Interviewer: What is the target?

Designer: It is a GST C-terminal domain-containing protein from Pseudoalteromonas, or possibly one domain of it. Every structure here is computed, and every change in binding is a model's judgement of a predicted interface, with nothing measured.

Interviewer: The target sequence is: MVINMMQKRAESMVLDAVASYFHHATDGLGPALETYQNVACGEKQGEKARQGFVYFNTVLANSAYVAGENFSVADITLYAGLVFAGFAKIAIPRSYHI

The starting minibinder, 70 residues long, is: EDALRRLIERLEPNKDEIVRSAPPSSEDREAARSALGRILSPASYAPEKYDEPERTARRFIDLFEAYDDS

Modelled complex:
């Protein structure tokens, strides 16, 4: 139950959110492959992903693994999301400096 | 330091031992392969930046496929 709950949280809060940001609000896989982009949607998902980073950082500050003291699929899902976040370069947008 | 970075550092060098000592269920292995597969396309666009993460993801996928084949 805890493992399934935490895996779904890692998937929705981090992996899916980061992927949406990457495809909608960045160059993604390039203009030939990104045939539809909704920047406002992508930026909202990027914001969700940043909240997910804070959440899982707190979880892992108090536990060896995402769902407790033992490795599980939740750790793999979070790992995938964090790697994707690095590729997508999720950071504070500079375009909002005014 | 950052707990997220510590998790990555624990997983990437220890994949074989981790999977062997706590093998996930068949449903969990499928979910893991799906999640890991999602990062392989972006990694191919910047291989010098993501060489190690791509290798780690492929190794986990291979380990889970081996369990499915047994």
């Amino acid at each position: 139950m805890v493992i399934n709950m935490m895996q779904k949280r890692a998937e929705s809060m981090v992996l899916d959110a980061v992927a949406s940001y990457f495809h909608h609000a960045t160059d993604g896989l390039g203009p030939a492959l990104e045939t539809y982009q909704n920047v406002a949607c992508g930026e909202k998902q990027g914001e969700k992903a940043r909240q997910g980073f804070v959440y899982f950082n707190t979880v892992l500050a108090n536990s060896a693994y995402v769902a407790g003291e033992n490795f599980s699929v939740a750790d793999i899902t979070l790992y995938a999301g964090l790697v994707f976040a690095g590729f997508a370069k999720i950071a504070i947008p500079r375009s909002y400096h005014i | 330091e950052d707990a997220l970075r510590r998790l990555i550092e624990r997983l990437e060098p220890n994949k074989d031992e981790i999977v062997r000592s706590a093998p996930p269920s068949s449903e969990d292995r499928e979910a893991a392969r799906s999640a890991l597969g999602r990062i392989l396309s972006p990694a191919s666009y910047a291989p010098e930046k993501y060489d190690e993460p791509e290798r780690t993801a492929r190794r986990f996928i291979d380990l889970f496929e081996a369990y499915d084949d047994s």

Where does it sit?

Designer: On a largely helical, hydrophobic surface. Binder helix 1 lies along target F53, N57, L60, Y79 and L82, while helix 2 touches target F71. Helix 3 runs across target I76, V83, F84 and F87, with helix 4 alongside.

Interviewer: Would a design with R to Y at position 10 and I to V at position 18 be preferred over the start?

Designer: No, the start is predicted to bind far better. In helix 1, binder R10 hydrogen-bonds to the target's A64 backbone and rests on Y65, while I18 in helix 2 touches target F71. Tyrosine may miss that bond and valine has less reach, but the variant has no reliable pose to check.

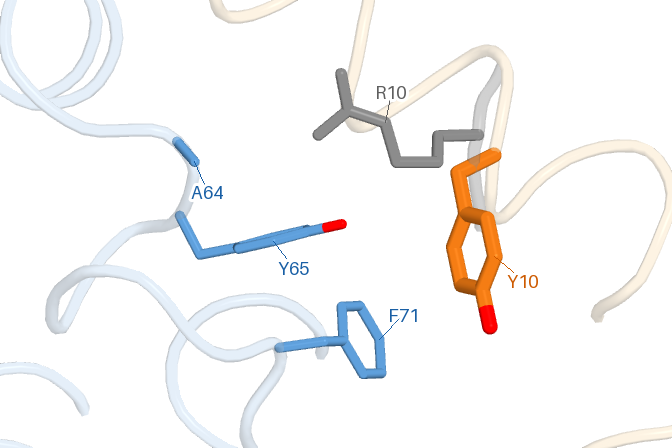
R to Y at position 10 near target A64, Y65 and F71, with the old side chain gray, the new one orange and target residues blue. Only one of the repeated predictions is pictured each time, with dashes for its possible hydrogen bonds; the text follows the consensus of the predictions, so the two can differ.

Interviewer: Would you expect I to L at position 18 with Y to H at position 50 to destabilise the complex?

Designer: Yes, it is predicted to be far less stable. The starting I18 meets target F71, and loop residue Y50 lies against target F87 and hydrogen-bonds to its backbone. The shorter histidine might lose that bond, though the variant cannot be placed with confidence.

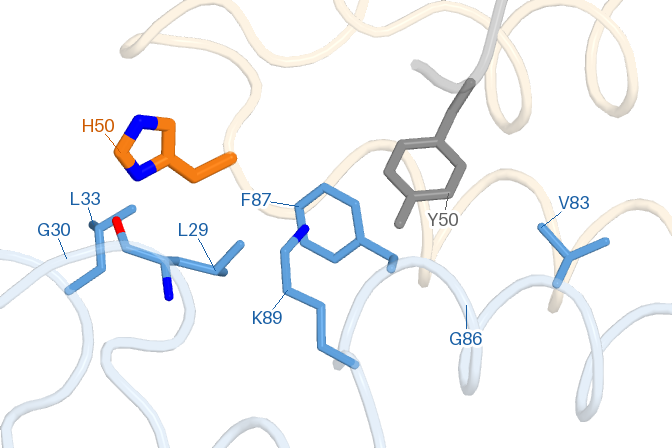
Y to H at position 50, overlaid on the earlier pose, near target V83, G86, F87 and K89.

Interviewer: Is D to S at position 2 with E to V at position 12 a gain or a loss?

Designer: A large predicted loss, with no dependable pose. Binder D2 only grazes target N57, but E12 in helix 1 both leans on target Y79 and hydrogen-bonds to it. Valine's side chain cannot make that bond, so I suspect it more.

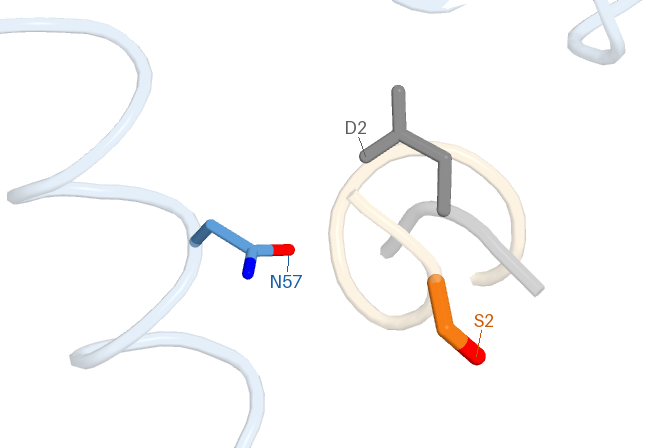
D to S at position 2 near target N57.

Interviewer: True or false: L to A at position 4 with I to V at position 18 strengthens binding.

Designer: False; predicted binding gets far weaker. Binder L4 nestles among target F53, F56, N57 and L82, and I18 meets target F71. Both substitutions remove hydrophobic bulk, plausibly leaving gaps, though the new pose is uncertain.

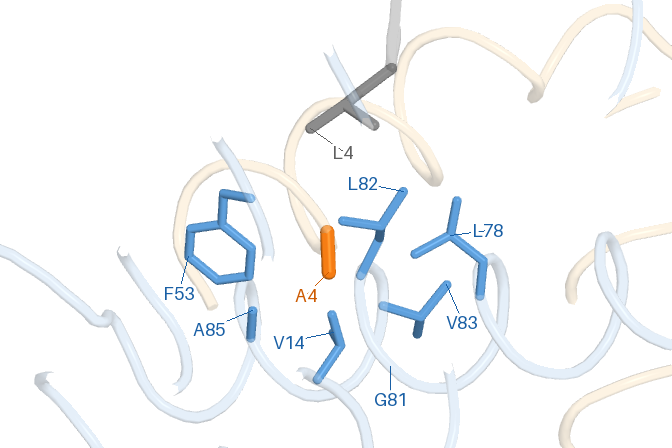
L to A at position 4, overlaid on the earlier pose, near target F53, L78 and L82.

Interviewer: Is K to Y at position 49 with P to W at position 53 worse than the start?

Designer: Yes, far worse in the prediction. Replacing binder K49 removes a like charge near target K89, which ought to help. But P53 in helix 4 sits against target V83, where tryptophan may be too bulky. Without a trustworthy pose, that remains a guess.

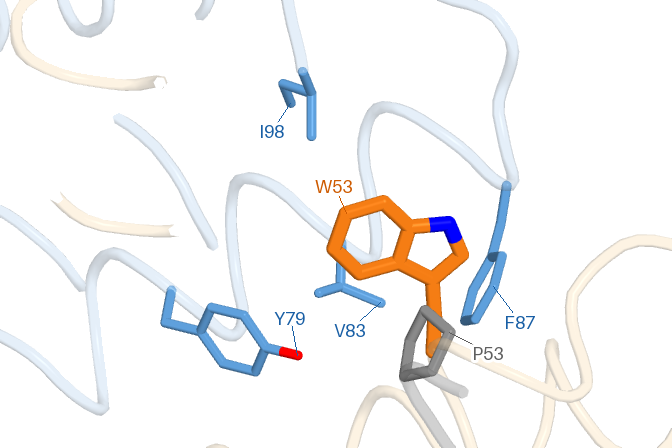
P to W at position 53 near target Y79, V83 and F87.

Interviewer: Would L to M at position 7 with D to E at position 28 be preferred?

Designer: No, the start is expected to bind far better. Binder L7 in helix 1 contacts target L60 and Y65, and D28 in helix 3 touches target V73. No convincing pose emerges, and the old contacts don't explain why such mild substitutions cost so much.

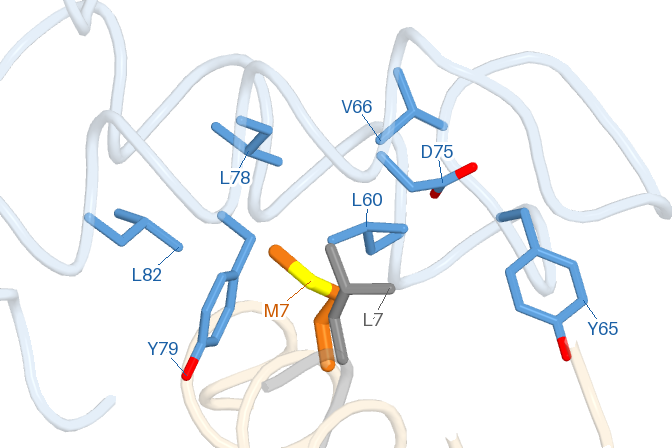
L to M at position 7 near target L60, Y65, L78 and L82.

Interviewer: Would A to R at position 3 with P to V at position 42 destabilise the complex?

Designer: No, it is predicted to be stabilised, and this becomes the best design so far. Binder R3 keeps alanine's backbone hydrogen bond to target N57 and its contacts with N57 and L60, and also reaches A61. Binder V42 meets target F22, F84 and F87 as proline did, but restores a backbone NH, which may steady helix 3. Binder L4 also gains target I92, and binder Y45 gains target L33. Either substitution could be responsible.

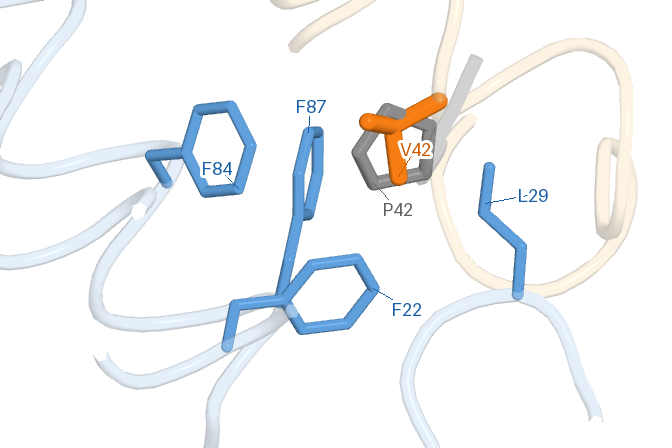
P to V at position 42 near target F22, L29, F84 and F87.

Interviewer: On that background, is I to L at position 18 with Y to H at position 50 a gain or a loss?

Designer: A large predicted gain, and both carry forward. Binder L18 still meets target F71, and H50 still meets target F87, where tyrosine on this background has no hydrogen bond to lose. Binder A43 gains target F87, and binder K49 no longer crowds target K89. These small shifts hardly explain the size, but the same pair fares badly on the starting design, so context evidently matters.

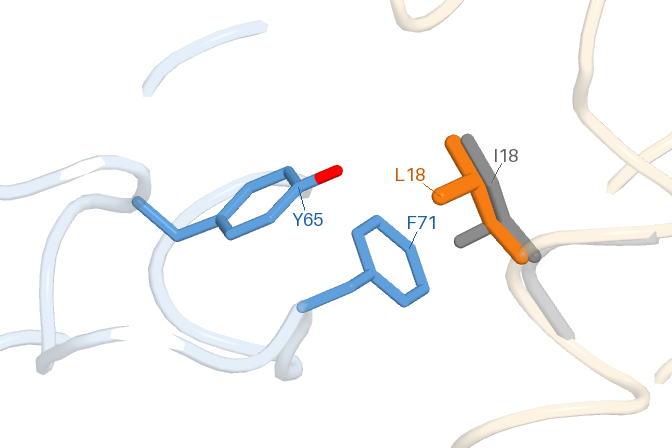
I to L at position 18 near target Y65 and F71.

Interviewer: True or false: I to V at position 8 with A to L at position 46 strengthens binding.

Designer: False; modelled binding is far weaker. In helix 1, binder V8 keeps target Y79 but no longer reaches L82. Loop residue L46 adds target F22 to its F87 contact, yet binder R3 and L4 lose their backbone hydrogen bonds to target N57. I infer that loosening helix 1 outweighs the added packing.

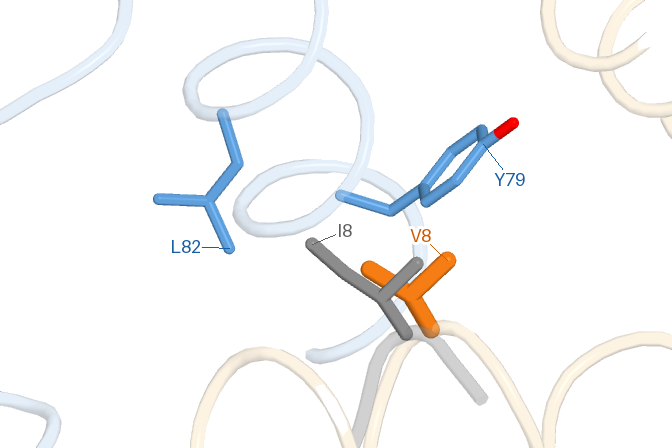
I to V at position 8 near target Y79 and L82.

Interviewer: Is D to Q at position 2 with R to Y at position 3 worse than the best design so far?

Designer: No, they are predicted to be comparable, and neither substitution is kept. Binder Q2 gains a backbone hydrogen bond to target N57, while Y3 reproduces arginine's contacts with target N57, L60 and A61. Position 3 apparently needs no positive charge.

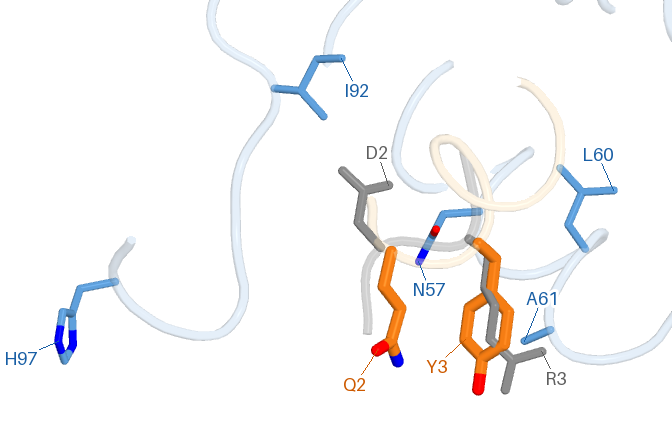
R to Y at position 3 and D to Q at position 2 near target N57, L60 and A61.

Interviewer: Would R to L at position 3 with P to M at position 53 be preferred?

Designer: No, the best design so far is predicted to bind far better. Binder M53 still touches target V83, but the pose shifts. Binder L3 trades target L60 and A61 for L82 and loses its backbone bond to N57, while binder L4 leaves target F53 and F56. Either substitution might be dislodging helix 1.

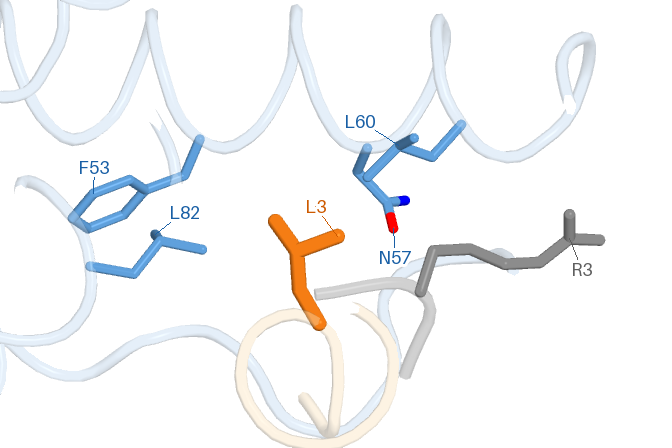
R to L at position 3, with the old binder overlaid on the new pose, near target F53, N57, L60 and L82.

Interviewer: Would D to S at position 2 with K to R at position 49 destabilise the complex?

Designer: No, the model has it more stable, so both are kept. Where aspartate only brushes target N57, binder S2 makes a backbone-to-backbone hydrogen bond with target R94 and touches Y96. Position 49 has no lasting contact before or after. That points toward serine, though it isn't tested alone, and its earlier pairing with V12 fares poorly.

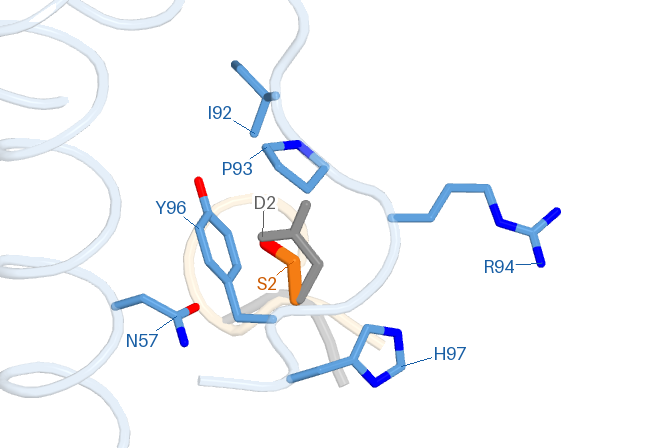
D to S at position 2 near target N57, R94 and Y96.

Interviewer: Is I to L at position 39 with D to E at position 62 a gain or a loss?

Designer: A large computed loss. In helix 3, binder I39 covers target A80, V83 and F84; leucine gives up A80 for F87. Binder L7 and L18 also lose target Y65. Position 62 stays clear of the target, so leucine's different branching seems the likelier cause.

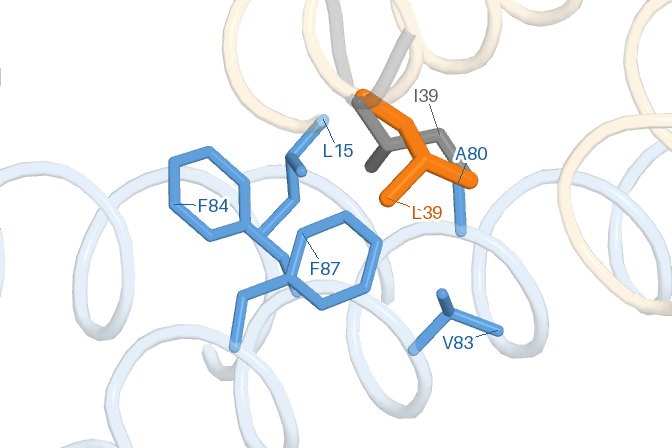
I to L at position 39 near target A80, V83, F84 and F87.

Interviewer: True or false: E to S at position 1 with E to R at position 54 strengthens binding.

Designer: False; predicted binding is essentially unchanged, and neither is kept. Binder E1 only skims target R94, serine makes no stable contact, and position 54 in helix 4 makes none either way. Both probably lie too far out to matter.

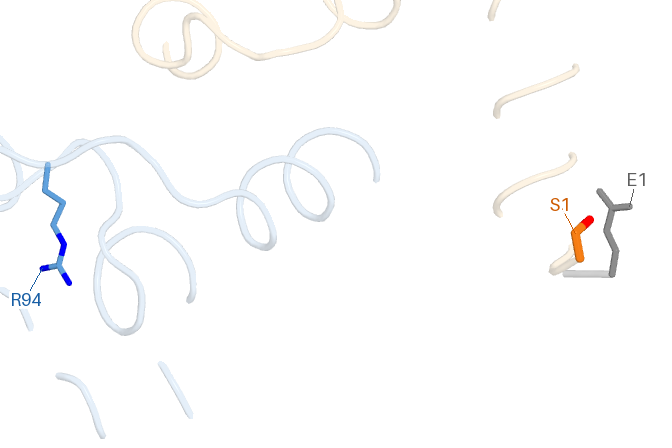
E to S at position 1 near target R94.

Interviewer: Is L to G at position 36 with P to G at position 47 worse?

Designer: Yes, predicted to be far worse, with no credible pose. Binder L36 in helix 3 rests on target I76, and loop residue P47 on target K89. Glycine removes both side chains and probably loosens the backbone.

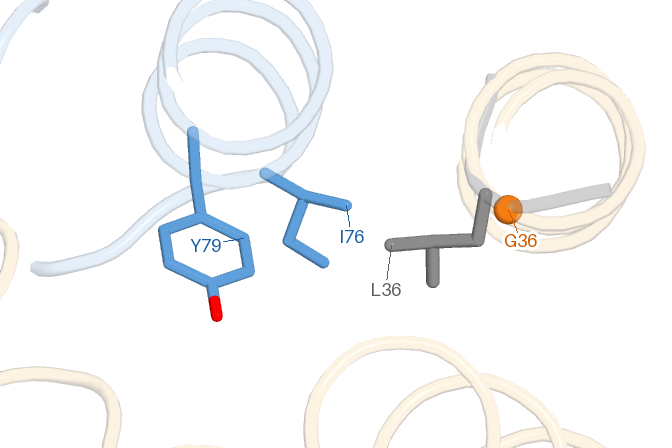
L to G at position 36 near target I76 and Y79.

Interviewer: Would E to D at position 12 with I to L at position 39 be preferred?

Designer: No, predicted binding is far weaker. Binder D12 keeps the charge but loses both the hydrogen bond and the packing with target Y79, presumably because it is shorter. Binder L39 again swaps target A80 for F87, so the two may share the blame.

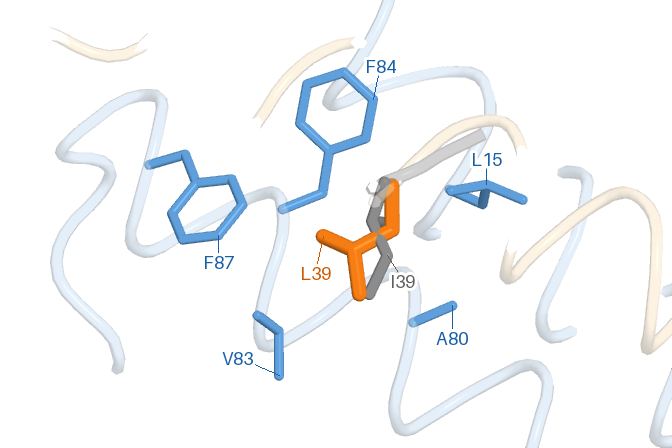
I to L at position 39 near target L15, A80, V83, F84 and F87.

Interviewer: Would L to R at both positions 4 and 36 destabilise the complex?

Designer: Yes, severely in the prediction. The pose shifts, and binder R4 leaves target F53, F56, N57 and I92, hydrogen-bonding to the L82 backbone instead. Binder R36 loses target I76. These hydrophobic patches probably accommodate charge poorly.

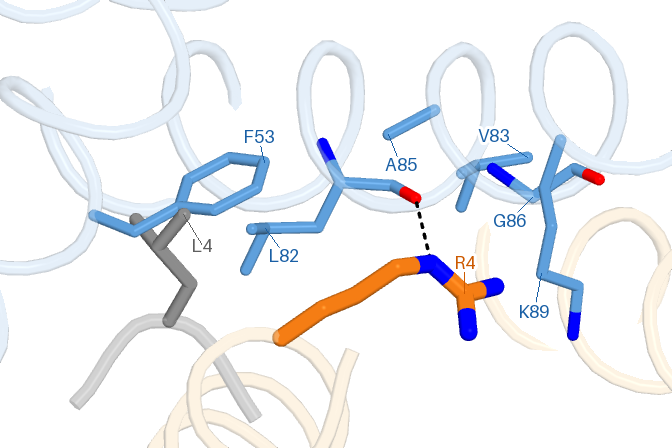
L to R at position 4, with the old binder overlaid on the new pose, near target F53, L82, A85 and G86.

Interviewer: Is L to I at position 11 with P to M at position 24 a gain or a loss?

Designer: A predicted gain, and both carry forward. Binder I11 in helix 1 keeps target F71 and Y79 while dropping D75. In the loop before helix 3, P24 has no persistent contact, but methionine reaches target F71, S72, V73 and I76. That long, flexible side chain plausibly helps by covering more hydrophobic surface, though I11 may contribute.

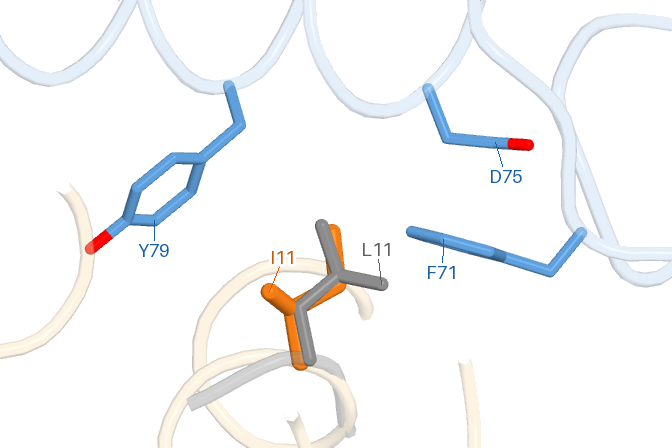
L to I at position 11 near target F71, D75 and Y79.

Interviewer: True or false: E to V at position 1 with L to V at position 36 strengthens binding.

Designer: False; it is predicted to weaken. Binder V1 picks up target P93 in place of glutamate's glancing contacts, but V36 only grazes target I76 and A80. Valine seems too short to replace leucine against I76.

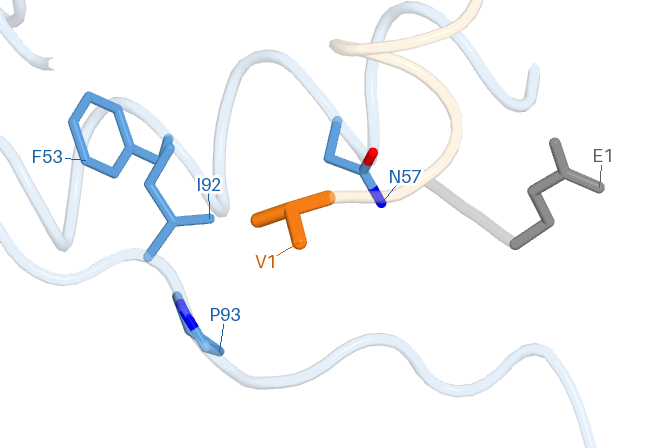
E to V at position 1, with the old binder overlaid on the new pose, near target N57, I92 and P93.

Interviewer: Which design is best overall?

Designer: The one carrying S2, R3, I11, L18, M24, V42, R49 and H50. It is predicted to bind far better than the start, with a confidently modelled interface.

Its sequence is: ESRLRRLIERIEPNKDELVRSAPMSSEDREAARSALGRILSVASYAPERHDEPERTARRFIDLFEAYDDS

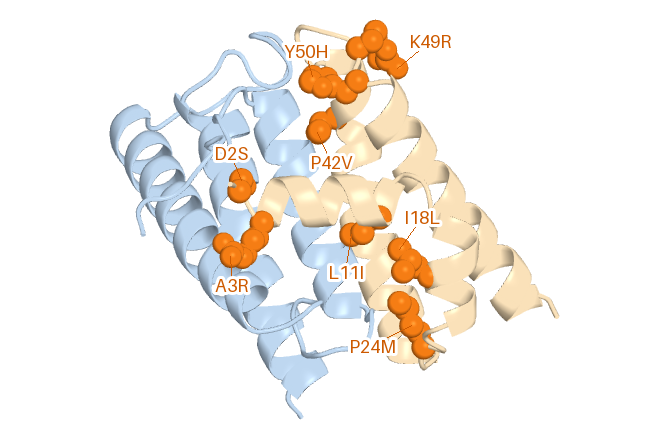
The whole final complex, with the target pale blue, the binder pale orange and side chains that differ from the start as orange spheres.

Interviewer: So what does this target want from a binder?

Designer: The predictions favor well-fitted hydrophobic side chains along helices 1 and 3: binder L4 against target F53, F56 and L82, binder I8 against target Y79 and L82, binder L36 on target I76, and binder I39 across target A80, V83 and F84. Binder I11, L18 and M24 gather around target F71, while V42 and H50 meet target F87.

Around these, the predictions favor polar anchors: a glutamate at position 12 that reaches target Y79, backbone bonds from binder S2 to target R94 and binder R3 to target N57, and the retained salt bridge from binder R38 to target D16.

They argue against shortening the hydrophobic anchors, putting charge at positions 4 and 36, or assuming that leucine and isoleucine are interchangeable. Since the substitutions come in pairs, each preference is an inference, and it may change with the rest of the binder.